# A nanobody against a Listeria DUF1874 domain-containing protein

Target sequence: MELAILNSLVCTTEGVYKVERIDVETARKLLKSYHGNWKSYVGHASTANFLSAILKTKIQHSRATFQQRQYQTALCFKLFERVPEKTYYTEFDLERVDYTFFLMKKID

Starting nanobody, numbered sequentially like the target: QVQLVESGGGLVQVGGSLRLSCVVSGSIRRLNLVGWYRQAPGKRREMVADIFSNGNPYYAGSVKGRFTISRDNAKKTSYLQMNNVKPEDTGVYYCRLQLANAYWGQGTQVTVSS

In silico complex, binder last:
């Protein structure tokens, strides 16, 4: 099943969800484990570019509507600060903002 | 280049209190997200608490209401106040700094005795 990549922790369909906070290393490994079978629902290009730098994988921006399916996993990215609007982010840029990841699985 | 040193571990009685410190040194621009983790014998390392650069905390359910995480940005230090400790709180406590990569301290032992 396709991994969804979101820029918020939000339930899009009724159900029961399991939510876990995960670190960056775990998020990178998860993304790798899907072998490209993932889709981005990150709506802003700057956020997608920032996320790409963190995950070390190109994450496209997309205005697609997400509806989470039963047993589908979503990798949820959360920023606690606005990022500068850039196409490319350096290690210095990444160190200027706080962010975290959640893993959200729909179990019902 | 970046070093994290935990201190304050030791023996504490059930129901007691202990305060851990994590000092970050080396080439960093600011103290970003700091996390505290613990590992009990025979168990996986688990998250205990995080504190973001703006001071907002996040707690594991098992410690919420008993532990308090704090930070002093000027001293590049995070604190973990452990109150009403339980035997299951026994373990090695690590601090973690999230930059582009994660940096870990060497850990400090906390042993809860009756």
């Amino acid at each position: 099943m396709e991994l969804a990549i979101l820029n918020s922790l939000v339930c899009t369909t009724e159900g029961v969800y399991k939510v876990e906070r995960i670190d960056v290393e775990t998020a990178r490994k998860l993304l790798k484990s899907y072998h490209g079978n993932w889709k981005s629902y990150v709506g802003h290009a700057s956020t997608a570019n920032f996320l790409s730098a963190i995950l070390k994988t190109k994450i496209q921006h997309s205005r697609a509507t997400f509806q989470q399916r039963q047993y589908q996993t979503a990798l949820c990215f959360k920023l606690f600060e606005r990022v500068p609007e850039k196409t490319y982010y350096t290690e210095f840029d990444l160190e200027r903002v706080d962010y975290t990841f959640f893993l959200m699985k729909k179990i019902d | 280049q970046v070093q994290l040193v935990e201190s304050g571990g030791g023996l504490v009685q059930v129901g007691g209190s202990l305060r851990l410190s994590c000092v970050v040194s080396g080439s960093i621009r600011r103290l970003n997200l700091v996390g505290w983790y613990r590992q009990a014998p025979g168990k996986r390392r688990e998250m205990v608490a995080d504190i973001f650069s703006n001071g907002n905390p996040y707690y594991a359910g098992s410690v919420k209401g008993r532990f308090t995480i704090s930070r002093d940005n000027a001293k590049k230090t995070s604190y973990l106040q452990m109150n009403n400790v339980k035997p299951e709180d026994t373990g090695v406590y690590y601090c973690r700094l999230q930059l582009a990569n994660a940096y870990w301290g060497q850990g400090t032992q906390v042993t809860v005795s009756s």

Every structure and effect described here is a computer prediction, judged at the binding interface rather than measured.

## The CDR loops and the target's helices

The first mutant carries L33F in CDR1 and F52Q in CDR2, and its predicted binding is weaker than that of the starting design. Neither docks convincingly, so contacts cannot explain the difference. The start remains the parent sequence, the best design so far.

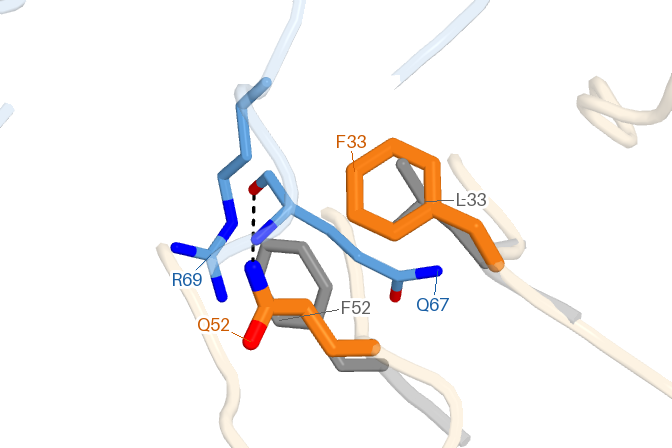
L33F and F52Q near target Q67 and R69, with the old binder laid onto the new pose (old side chains gray, new ones orange, target residues blue). In every panel, a dashed line is a polar contact in that particular model; the text counts only contacts that most of the models share.

Checked in silico, A100L in CDR3 looks like an upgrade and is kept. A credible pose appears, with the leucine against target A53, E91 and L94 and its backbone hydrogen-bonded to target R28. Leucine probably supplies a hydrophobic anchor that alanine is too short to provide.

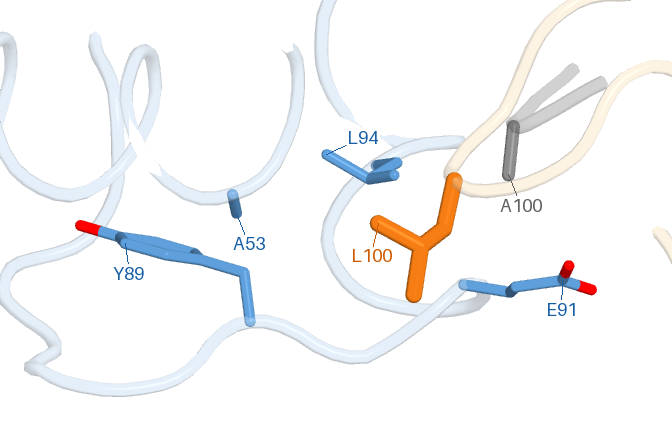
A100L with target A53, Y89, E91 and L94.

The mutant with N32R in CDR1 and N54G in CDR2 shows better predicted binding, and both swaps carry forward. Binder N32 bonds to the backbone of target L94 and E95, whereas the longer arginine lies against target E95 and Y99. Binder N54 only grazes target D98, but the flexible glycine offers it a backbone hydrogen bond. Either swap could be responsible.

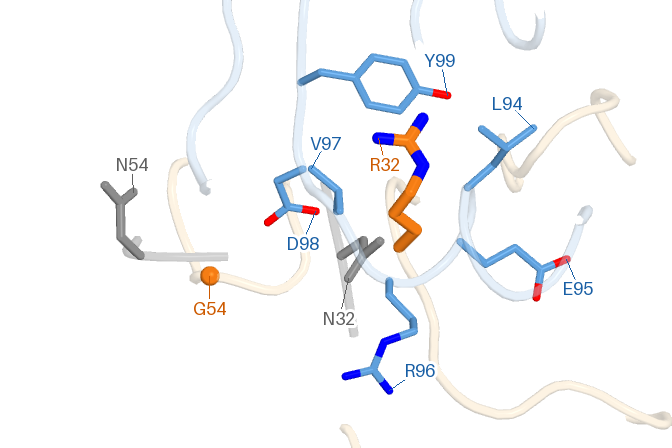
N32R and N54G with target L94 through Y99.

R29S with R32N, both in CDR1, is expected to weaken binding, so the parent sequence stands. Serine removes a positive charge near target R96 but gives up most of the packing on target F92. Asparagine bonds to the backbone of target V97 instead of resting on target E95 and Y99. Binder R30 gains salt bridges to target E81 and D98, apparently too little compensation.

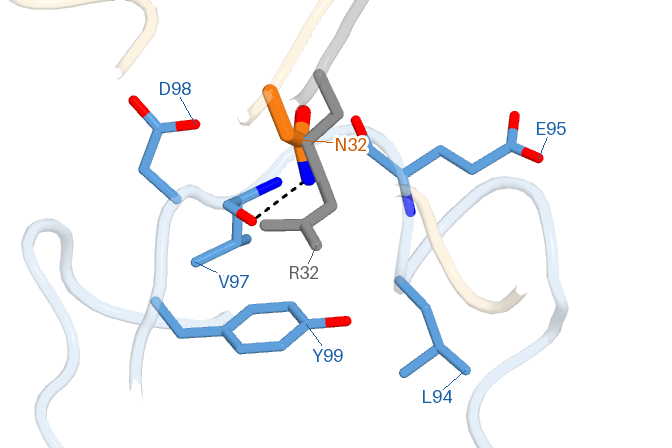
R32N with target L94, E95, V97, D98 and Y99.

## Around target R21 and the F92–Y99 stretch

For D50S in CDR2, modelled binding is far weaker than the parent sequence's, with no reliable pose. Binder D50 forms a salt bridge with target R21, which a neutral serine cannot reproduce. That charge pair likely helps position the nanobody.

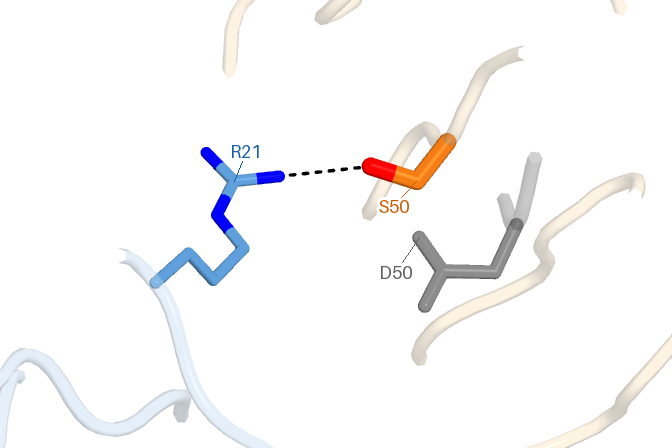
D50S with target R21.

In silico, R29M with G54S looks like a major downgrade, and the docking becomes uncertain. In the parent sequence, binder R29 leans on target F92 and the backbone of binder G54 bonds to target D98. Serine may restrict that backbone, but its effect cannot be separated from methionine's.

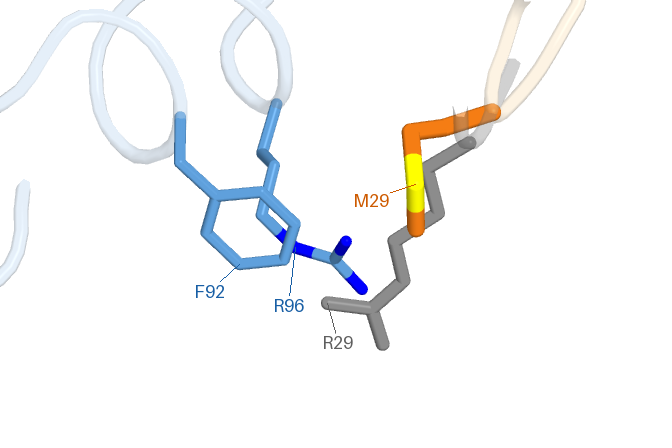
R29M with target F92 and R96.

The Y58V mutant, altered in CDR2, shows much poorer predicted binding and no dependable pose. Binder Y58 packs against target R21. Flat aromatic rings suit arginine, and the short, branched valine probably cannot replace that surface.

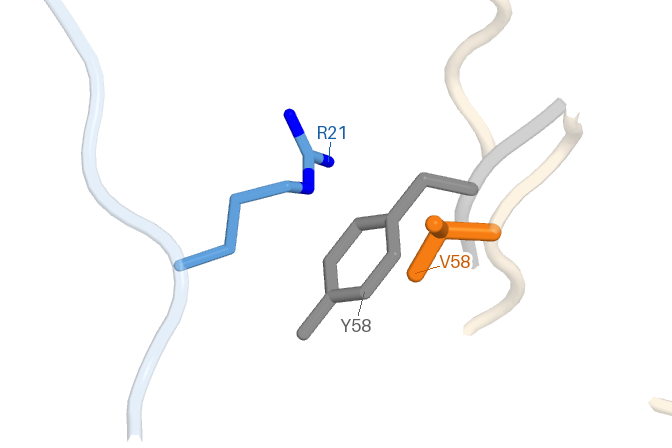
Y58V with target R21.

R32K with F52Y is expected to weaken binding sharply, leaving no trustworthy pose. Binder R32 rests on target E95 and Y99, while binder F52 nestles among target R21, F80, D98 and Y99. Both swaps seem mild, yet lysine lacks arginine's flat tip and tyrosine adds a hydroxyl that needs room. Either might upset the fit.

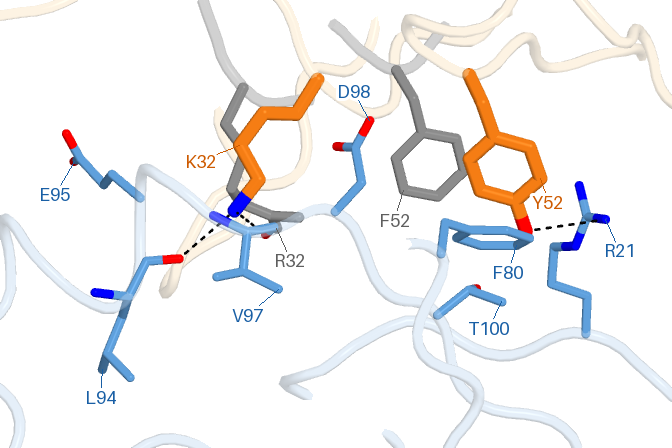
F52Y and R32K with target R21, F80, E95, D98 and their neighbours.

For D50E combined with the CDR3 swaps L99Y and A102N, computed binding falls far below the parent sequence's, and no clear pose emerges. Glutamate keeps the charge that pairs with target R21 but lengthens its reach. Tyrosine adds bulk where binder L99 meets target E95, and asparagine replaces an alanine that just brushes target E25. The cause cannot be assigned to one swap.

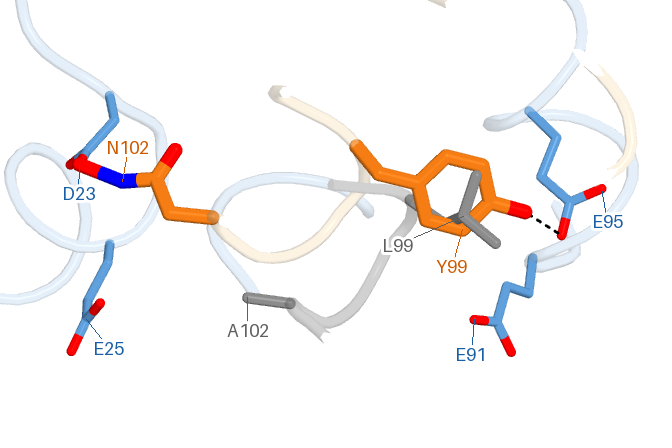
L99Y and A102N with target D23, E25, E91 and E95.

## The target loops at D23 and D98

R30Y in CDR1 with A102N looks like an improvement in silico and becomes the parent sequence. Binder R30 bonds to the backbone of target E95 and R96; tyrosine packs on both and hydrogen-bonds to target D98. Unlike alanine, binder N102 hydrogen-bonds to target D23 and E25, as an amide readily can with acids. Binder R32 also gains a bond to the backbone of target Y99. A102N is evidently tolerable here, though its share of the gain is unknown.

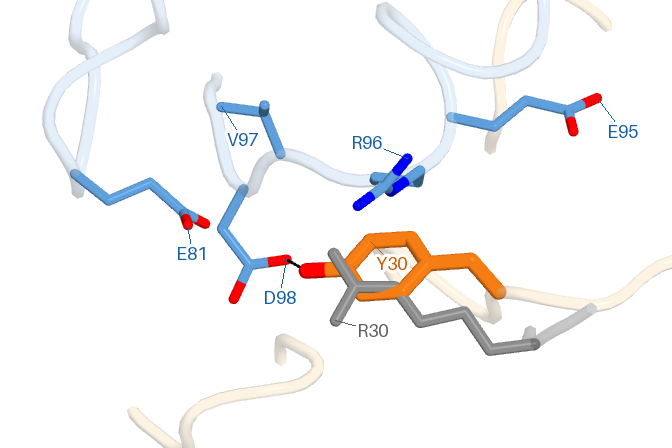
R30Y with target E81 and E95 through D98.

The mutant pairing R29K with G55S in CDR2 shows far poorer predicted binding and cannot be placed reliably. Neither binder position holds a steady target contact in the parent sequence, so the contacts leave this unexplained.

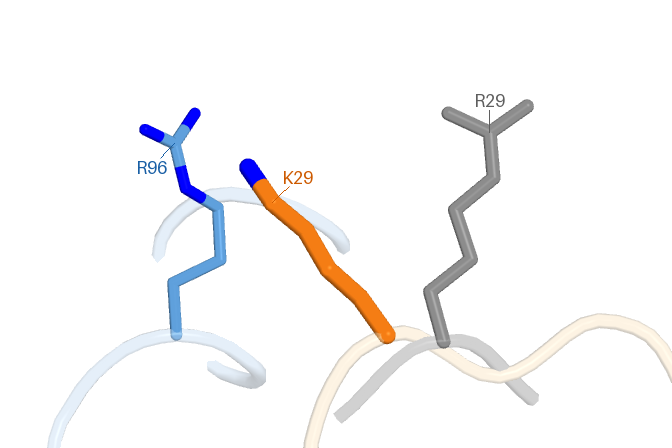
R29K near target R96, with the mutant laid onto the parent sequence's pose.

Y30R with R32N is expected to weaken binding greatly. Arginine makes a salt bridge to target E81 but forfeits the tyrosine's bond to target D98. Asparagine bonds to the backbone of target E95 and V97, losing the arginine's hold on target D98 and Y99. Binder G54 and N102 each lose a hydrogen bond too, suggesting that the new bonds come with a poorer overall fit.

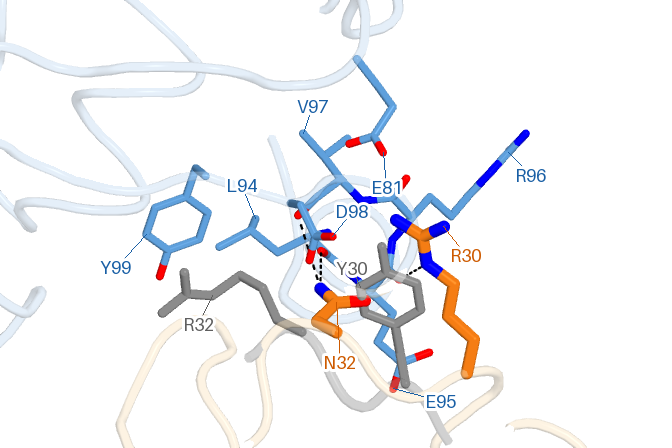
Y30R and R32N with target E81 and L94 through Y99.

With R29K and L99S, modelled binding is stronger than the parent sequence's, and both swaps are kept. Binder position 29 still has no steady contact, and serine, like leucine, only skims target V24, E95 and Y99. Binder F52 even loses its packing on target Y99, so the contacts do not account for the gain.

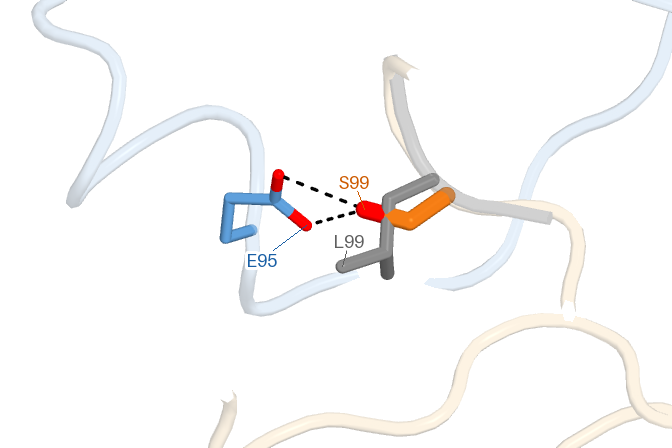
L99S with target E95.

G55S with the CDR3 swaps Q98D and N102A looks like a large step down in silico. The serine grazes target F80, where glycine has no steady contact. Binder Q98 lightly touches target D23, and the aspartate puts a like charge beside it. Alanine gives up the hydrogen bonds to target D23 and E25, a plausible cost, though not an isolated one.

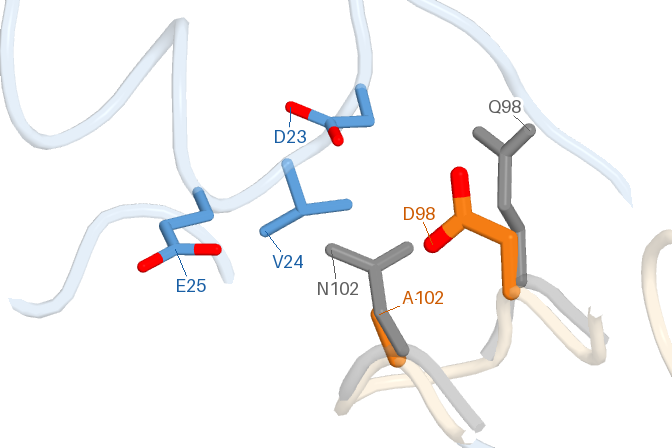
Q98D and N102A with target D23, V24 and E25.

R32K alone shows much poorer predicted binding. Lysine gains a salt bridge to target E81 and lies along target E95 through D98, but abandons target Y99. Binder Y30 and G54 both lose their bonds to target D98. Positive charge is apparently not enough: arginine's advantage may be its reach to target Y99, which neither lysine nor asparagine contacts.

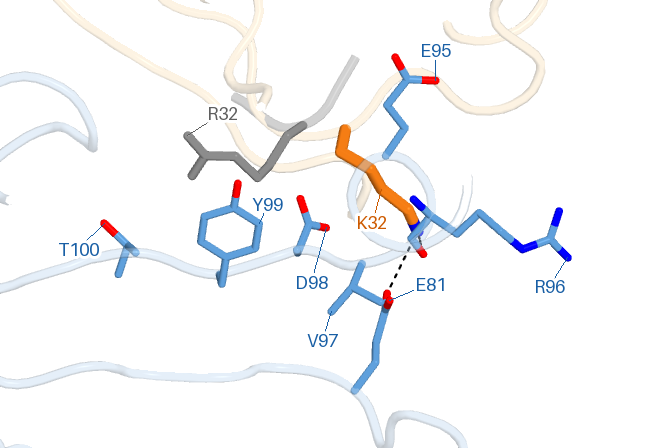
R32K with target E81 and E95 through T100.

L33G with G55S and Q98D is expected to strengthen binding, and all three swaps are kept. Glycine drops the leucine's faint contact with target R21, while binder S55 now packs on target R21 and F102. Binder D98 still faces a like charge, but packs on target D23 and V24 and bonds to the latter's backbone. G55S and Q98D fare badly alongside N102A, so context matters: keeping binder N102, adding L33G, or both may make the difference.

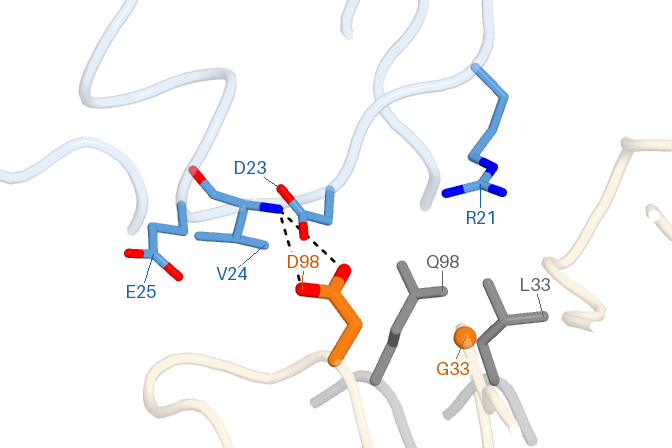
Q98D and L33G with target R21, D23, V24 and E25.

## The whole interface

This last mutant is the best overall, with a confident pose and far better predicted binding than the start.

Final sequence: QVQLVESGGGLVQVGGSLRLSCVVSGSIKYLRGVGWYRQAPGKRREMVADIFSGSNPYYAGSVKGRFTISRDNAKKTSYLQMNNVKPEDTGVYYCRLDSLNNYWGQGTQVTVSS

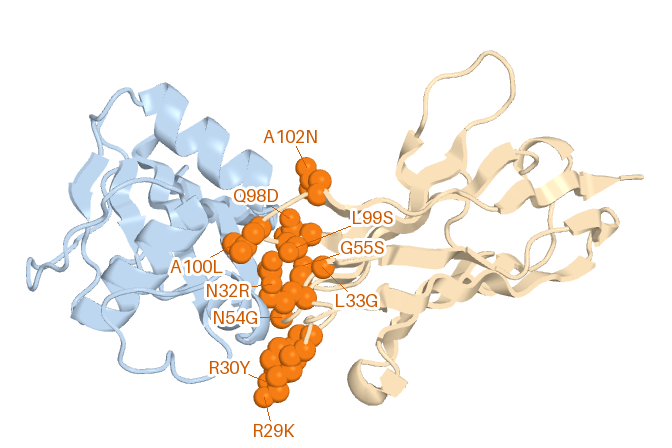
The final complex, target pale blue and binder pale orange, with side chains that differ from the start as orange spheres.

The predictions favor a hydrophobic leucine at binder position 100, set against target I54, E91, L94 and E95. In CDR1 they favor arginine at 32, reaching target D98 and Y99, beside tyrosine at 30, which ends up covering target R96 through D98 and bonding to target E81.

Around target R21, they favor an acid at binder position 50 and aromatic rings at 52 and 58, although binder Y58 makes no direct contact in the final model. Near target D23 and E25, they favor polar partners: binder N102 hydrogen-bonds to target E25, and binder R96 forms a salt bridge with target D23. Small residues at binder positions 33, 54, 55 and 99 accompany the gains, without being tested singly.

The clearest swaps to avoid are D50S, Y58V and R32K, each sharply worse on its own in the models. A new salt bridge is no guarantee of improvement, nor is a nearby like charge disqualifying. The predictions favor preserving the fit along target D98 and Y99 over simply adding charge pairs.